The starting design is an antibody Fv set against the DNA repair protein RecO from Verrucomicrobiota, possibly a single domain of it. No laboratory data enter here: all structures and binding effects are computed predictions.

Target sequence: METTNAILLRKRKLSDTSLIISWCTDSLGTIETVAKGARRPKSAFAGKLDLFFEVEIQLKRSRKSSLHTLTEAVLRNPFGGIRENYLRTLTASYFVELIEISTAPEHPVPELFHLLQRAFGFLDAHDADRRAVRHFESELARLAGVHDTAMLKSDPAAALGALFGRLPRGRAELLKALV

Starting design: VH: QVQLVQSGAEVKKPGSSVKVSCKASGGSLSEQSVSWVRQAPGQGLEWMGWIYPSLGAPNYAQKFQGRVIITADESSNTAYMELNSLKSEDTAVYYCAKRDDYYSGYKRDNYLPGFNIWGQGTMVTVSS VL: DIVLTQTPLSLPVSLGDQASISCRSSQSLKSPLGFIFLHWYLQKPGQSPKLLIYKVSIRFSGVPDRFSGSGSGTDFTLKISRVEAEDLGVYFCSQLLANLTITFGAGTKLELK

The two are predicted to dock like this:
Amino acid sequence: METTNAILLRKRKLSDTSLIISWCTDSLGTIETVAKGARRPKSAFAGKLDLFFEVEIQLKRSRKSSLHTLTEAVLRNPFGGIRENYLRTLTASYFVELIEISTAPEHPVPELFHLLQRAFGFLDAHDADRRAVRHFESELARLAGVHDTAMLKSDPAAALGALFGRLPRGRAELLKALV
Amino acid sequence: QVQLVQSGAEVKKPGSSVKVSCKASGGSLSEQSVSWVRQAPGQGLEWMGWIYPSLGAPNYAQKFQGRVIITADESSNTAYMELNSLKSEDTAVYYCAKRDDYYSGYKRDNYLPGFNIWGQGTMVTVSS
Amino acid sequence: DIVLTQTPLSLPVSLGDQASISCRSSQSLKSPLGFIFLHWYLQKPGQSPKLLIYKVSIRFSGVPDRFSGSGSGTDFTLKISRVEAEDLGVYFCSQLLANLTITFGAGTKLELK
């Protein structure tokens, strides 16, 4: 049994009753869990498992696979302001995609969790803008080990694209819509 | 599947320039980095630089700084490498290469691969 | 700059032999996010390089399981359990690190005795 703070990155259907949840965690890296029975109307997980939620989770690790079992969830912060604005939602989704392309599964990087937590805290309270996107990209590149300060200031997205081979597909459309 | 097709062989005199093209088909270059790598006859591989086409921000190996210009044209889905002030030592096969996540899934087989897509190579001969 | 040192530079073999190729880095290749961008390529005569192994140990699609990669930190190894004629050629290791530059080893020529 392990406990960690986590941000819900993705949920997908496993069966009529269960979900697979992808998490960015502060102590276990990025992980996946099955949430058994989460789709049932009276699930113990009801109201606790949605995109961008910060959740304190308890899980049981699988000895045989990288898919673990979610045993408890305590909602810490829904970041409800993200859903109040379509552009905030798109920006949060972009940050999730950046985390997904930049992380090794189950490799702990607490600073990465804290970056995402701060970014969602910002989007909870403020409209998204190009400065927020560029800042997140710059901080992610720094955490990935990019040392060139001028590159981080002027073109952090190019640094990420070079390092990981690509950027999320929706980036151009998102920036076009932001101020 | 993405394919990279390069321009044909060139013979150049010392002091001149060469511009090699690398056209993609089966996928877009716009949201993916492209690298240029050369290989002198009988020798190893030497990375020259990369570009992320939609951002237009090239990065060059220090050895080539000041002599190489890497560009891209999104409308033609083509990357270019121009090498100036050619010397006989620049005689080589020039490759474009990219890292491509074959599936869009972030934890699938092709997550963060090395150069898995290569052009056929362009022979550039520099002789007087 | 990072230097990758491959040994041996030439590896004569008979078909069916086991082959082992070393790549040593002048500094650790471990990234802060937990990736090691150490890759292996095979270049057959007259062809472009082809990816064999990426991120130390992951075989690229279509690569036979007689190829395996291992290592950590500064020392990396490519092994071929039973050499076949189609495996002959030059093997390169490469790295990508946080300075956003790419380095190749000098190559190891796998050839018949």

Numbering runs sequentially along each chain, and binder residues are marked VH or VL. In CDR-H2, VH W50, Y52 and L55 cover a helix and the following loop, target A157 to L167. In CDR-H3, VH R99 hydrogen-bonds to the backbone of target A162 and L163, and VH D101 forms a salt bridge with target R166. CDR-L1 lies between target S102 to V109 and L143 to G145, while VL L96 and L100 of CDR-L3 meet target L163.

VH Y52E is predicted to bind more weakly than the start. The tyrosine lies against target G161, R166 and L167 and hydrogen-bonds to the L167 backbone. Glutamate keeps no lasting contact, and the backbone bond between VH S33 and target G165 also goes. A broad ring probably covers this exposed stretch of main chain better than a small charged group.

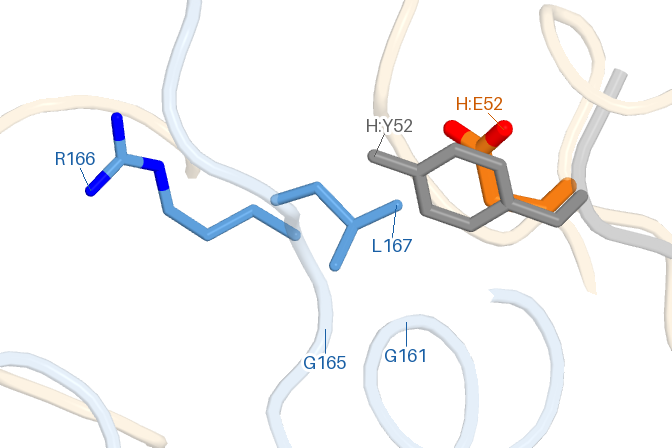
VH Y52E near target G161, R166 and L167, with the old side chain gray, the new one orange and the target blue. Only one of the repeated predictions is pictured each time, with dashes for its possible hydrogen bonds; the description keeps to bonds found in a majority of the models.

VH R99E/VL L33V underperforms the start in silico by a wide margin. The complex cannot be modelled with confidence, so the new contacts are unknown. Glutamate cannot donate arginine's hydrogen bonds to the target backbone, and valine has less reach than the leucine lodged among target S102, V109, L143 and A144. Either could be responsible.

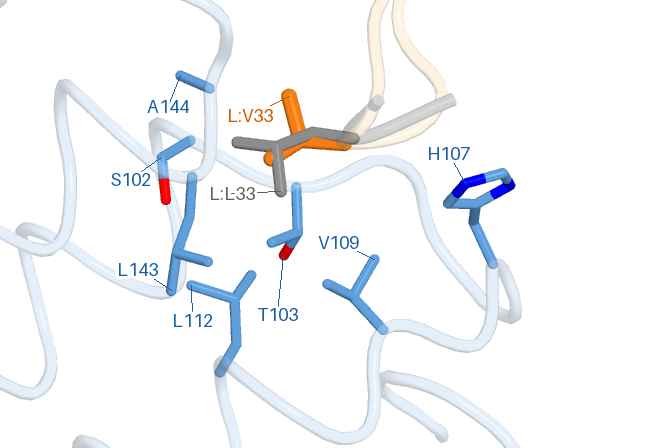
VL L33V amid target S102, V109, L143 and A144.

VH Y106G/VL F35N is expected to enhance affinity and becomes the working design. VL F35 rests on target T103, A104 and F164, whereas asparagine hydrogen-bonds to the backbone of target S102. A small amide may suit this edge of a helix, where main-chain groups are available. VH 106 makes no persistent contact either way. Elsewhere, VH N59 reaches target M151 and VH Y111 leaves target T103. Neither swap can be credited alone.

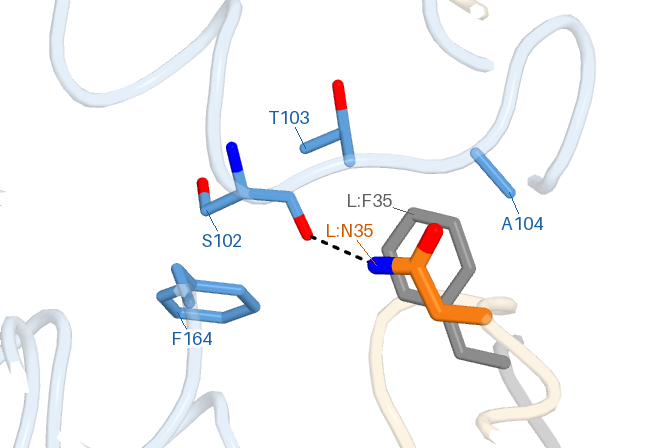
VL F35N beside target S102, T103, A104 and F164.

Against this new working design, VH R99A/VL G34H is far inferior by the score. Alanine gives up the arginine's bonds to target A162 and L163 and its contact with G165. Histidine adds contacts where glycine only brushed the surface, lying on target H107 and V109 and bonding to the P108 backbone. However, VL P32 and L33 lose their backbone bonds to target H107 and A104. The damage could come from the missing arginine, a disturbed CDR-L1 or both.

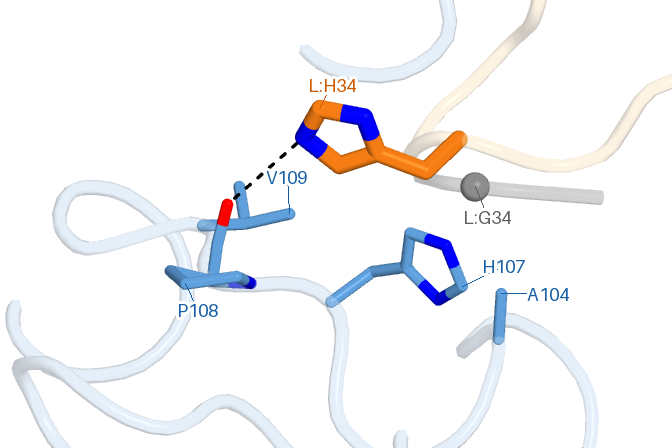
VL G34H alongside target A104, H107, P108 and V109.

VH Y111F/VL G34N is predicted to diminish binding sharply. The tyrosine touches target E100, I101 and R166, but phenylalanine retains only I101, suggesting that the hydroxyl helps seat the ring between charged neighbors. VL N34 settles against target A104 and H107, yet the VL L33 backbone bond to A104 again disappears. Glycine may permit a loop shape that other residues strain, though the two swaps are not separated.

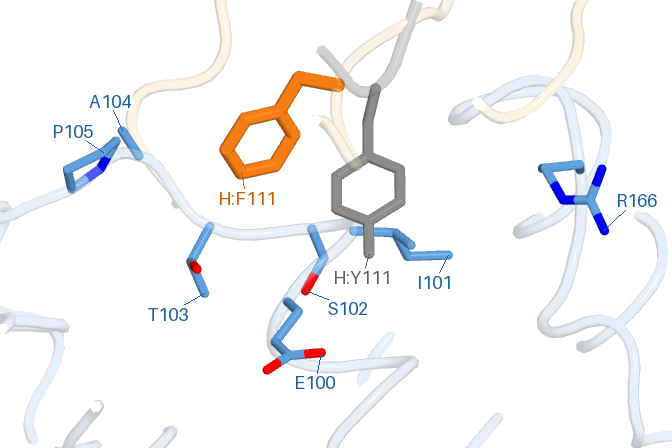
VH Y111F near target E100, I101 and R166.

VL A98G outperforms the working design in silico and is carried forward. Alanine presses on target G145, while glycine only skims G145, V146 and H147, and VH N59 loses target M151. The contacts do not explain the gain. Removing the methyl may ease a tight approach to the target loop or let CDR-L3 relax.

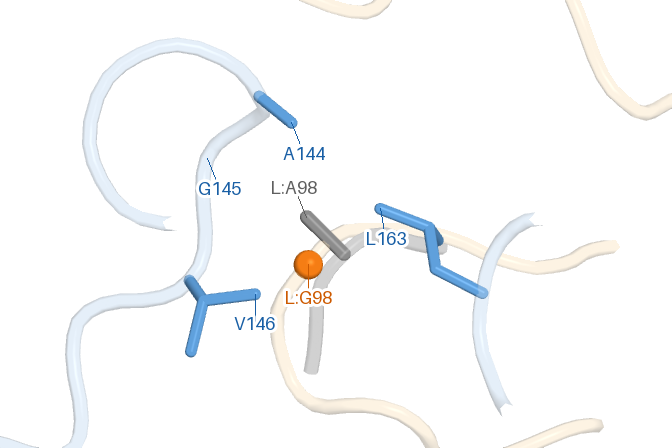
VL A98G next to target A144, G145 and V146.

VL L100F is expected to reduce affinity. Leucine touches target M151, A159 and L163, and phenylalanine keeps these while adding V146 and A162. The patch is hydrophobic, but the larger, stiffer ring presumably fits its shape less well despite touching more of it.

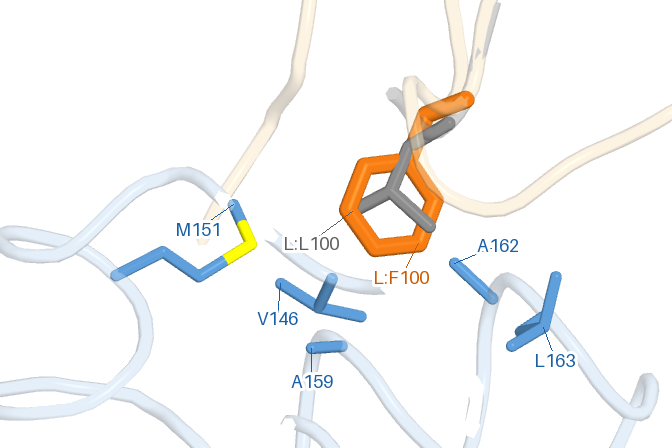
VL L100F among target V146, M151, A159, A162 and L163.

With VL P32V, the candidate is predicted to bind much more weakly. Proline sits on target A144 and G145. Valine keeps the backbone bond to target H107 but moves onto L143, and both it and VL L33 now bond to the L143 backbone. VL L33 loses its bond to target A104, and VH R108 leaves target P105. The proline ring likely holds CDR-L1 in a shape that serves both sides of the site.

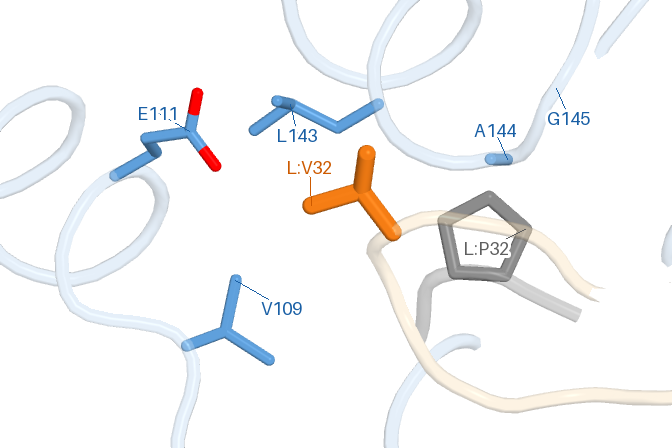
VL P32V by target L143, A144 and G145.

VH Y52R is inferior by the score. The tyrosine's contacts with target G161, R166 and L167 vanish, the arginine ends up near the like charge of target R171, and VH L55 comes off target A157. Repulsion may contribute, but since glutamate also falls short, the simpler inference is that this position benefits from a neutral ring.

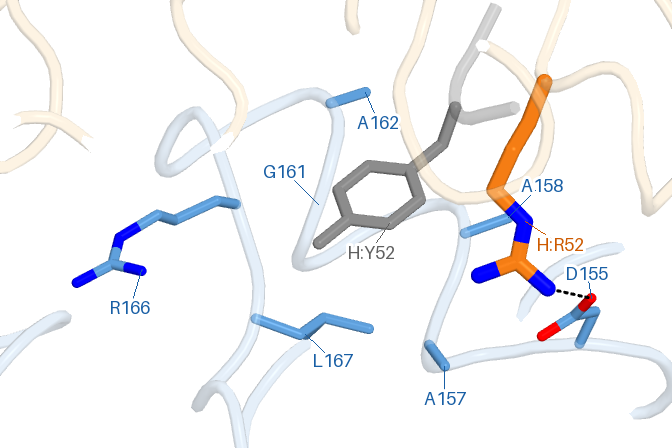
VH Y52R near target A158, G161, R166 and L167.

VH E31D/Y102L leaves predicted binding essentially unchanged and is not adopted. VH E31 grazes target G165 to L167, and aspartate still grazes R166 and L167. VH Y102 has only a faint hold on target R166 and R169, which leucine drops. Both positions appear peripheral, and new contacts of VH W50 with target A158 and VL N35 with target A104 bring no clear benefit.

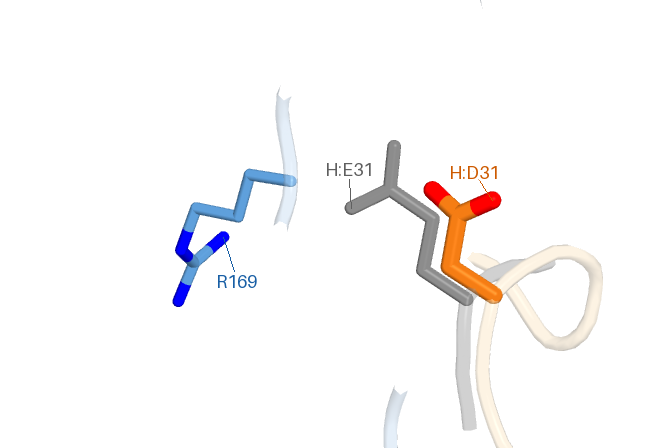
VH E31D with target R169.

A large drop in affinity is expected for VL L33S/G34L. Serine bonds to the target L143 backbone but surrenders the leucine's contacts with S102, V109 and A144 and its backbone bond to A104. VL L34 hardly reaches target H107. The Fv shifts on the target, breaking the bonds from VL P32 to target H107 and from VH R108 to target T30. An emptied hydrophobic niche and a stiffened turn are both plausible causes.

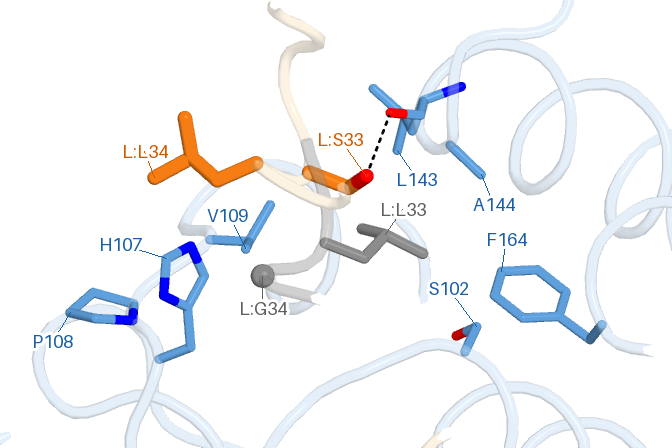
VL L33S/G34L around target S102, H107, V109, L143 and A144.

VH G56S/L112Y is predicted to boost binding and takes over as the working design. VH L112 is only loosely in touch with target F164, whereas the tyrosine forms a main-chain hydrogen bond with it. Because that bond does not use the ring, any benefit may come from repositioning CDR-H3. VH 56 stays clear of the target as either residue, and VH D101 no longer rests on target R166. The gain belongs to the pair.

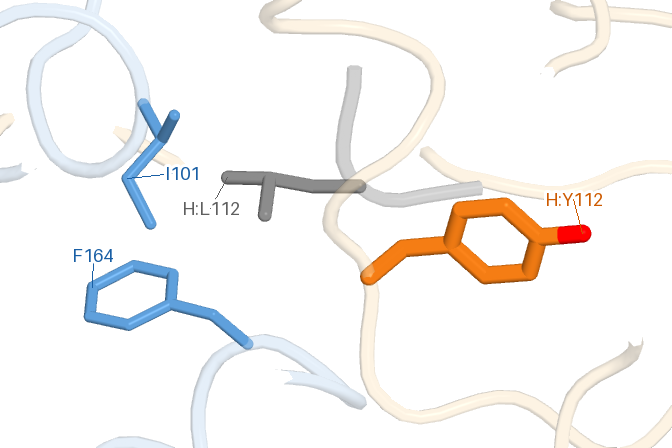
VH L112Y beside target I101 and F164.

VL L100P underperforms badly in silico. Leucine spans target A159 and L163, while proline touches A162 and L163. VH D101 regains target R166 as VH Y111 loses it. Proline is shorter and constrains the backbone, and together with the phenylalanine result this suggests that leucine's size and flexibility match the patch.

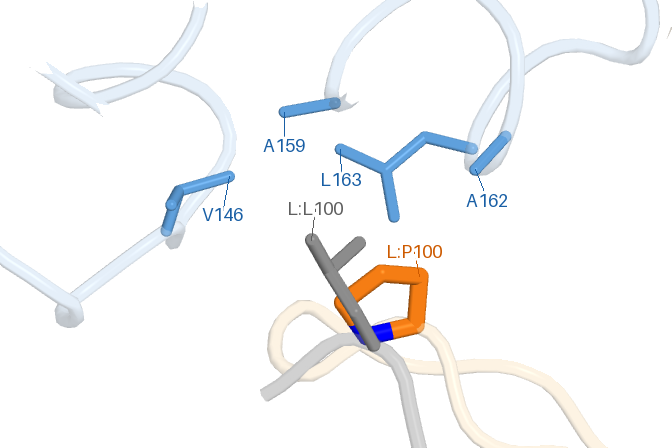
VL L100P near target A159, A162 and L163.

VH Q32T/VL P32V is markedly inferior by the score. At VH 32, light contact with target G165 and R166 shrinks to G165 alone. VL V32 repeats its move from target A144 and G145 onto L143, and VL L33 again trades its A104 bond for one to L143. VH R108 also loses its bonds to the backbone of target E100 and T103. The valine's earlier showing on its own makes it the likelier cause.

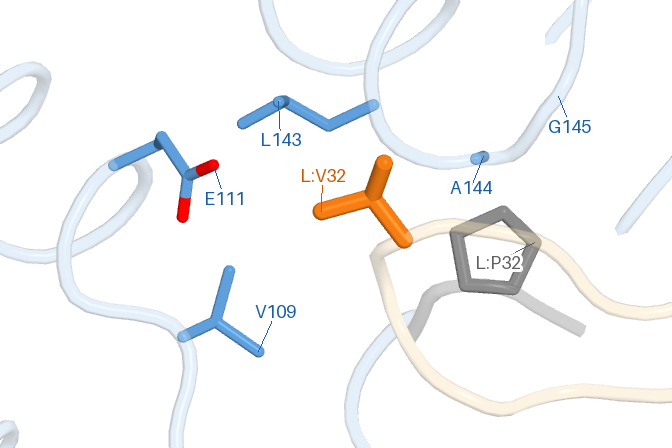
VL P32V with target V109, L143, A144 and G145.

VL L96W is expected to reduce affinity greatly. Leucine sits firmly against target L163, but tryptophan makes only glancing contact with A162 and L163. The indole is probably too bulky to take up the leucine's place.

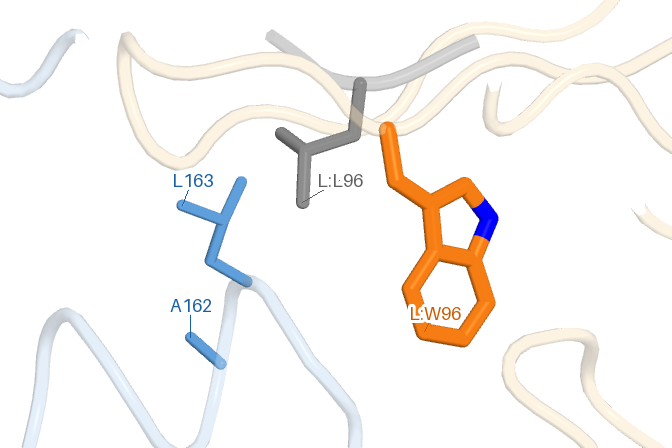
VL L96W next to target A162 and L163.

The best design overall carries VH G56S/Y106G/L112Y and VL F35N/A98G. It is predicted to bind much more tightly than the start, and its interface is modelled with confidence.

Final design: VH: QVQLVQSGAEVKKPGSSVKVSCKASGGSLSEQSVSWVRQAPGQGLEWMGWIYPSLSAPNYAQKFQGRVIITADESSNTAYMELNSLKSEDTAVYYCAKRDDYYSGGKRDNYYPGFNIWGQGTMVTVSS VL: DIVLTQTPLSLPVSLGDQASISCRSSQSLKSPLGNIFLHWYLQKPGQSPKLLIYKVSIRFSGVPDRFSGSGSGTDFTLKISRVEAEDLGVYFCSQLLGNLTITFGAGTKLELK

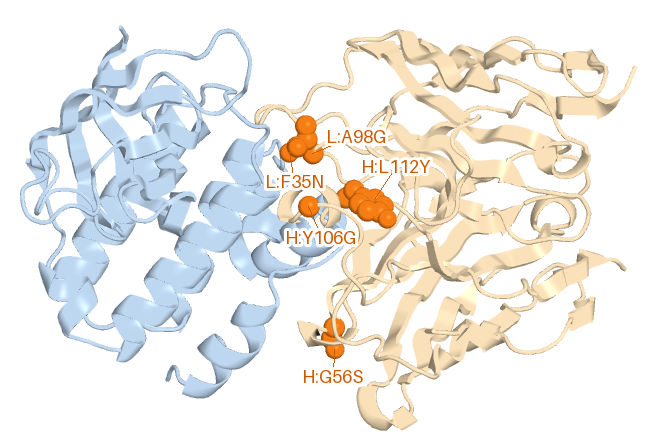
The whole final complex, with the target pale blue, the binder pale orange and side chains that differ from the start as orange spheres.

For this target, the predictions favor a closely fitted nonpolar cover over target A157 to F164, bordered by hydrogen bonds to the target backbone. VH W50, Y52 and L55 supply one side of that cover, with a neutral aromatic preferred at VH 52. Leucines at VL 96 and 100 meet target L163. In CDR-L1, the favored arrangement is proline at VL 32, leucine at VL 33 reaching target V109 and L143, and glycine at VL 34, although the evidence for the last two comes from paired swaps. Glycine is also preferred at VL 98, facing target G145.

Paired swaps likewise support VL N35 bonding to target S102, VH Y112 bonding to target F164, and keeping VH R99 and Y111. VH R108 bonds to target T30, E100 and T103 in the final model but is never varied. The predictions argue against either charge at VH 52, larger rings at VL 96 or 100, proline at VL 100, and CDR-L1 changes that cost the backbone bond between VL L33 and target A104.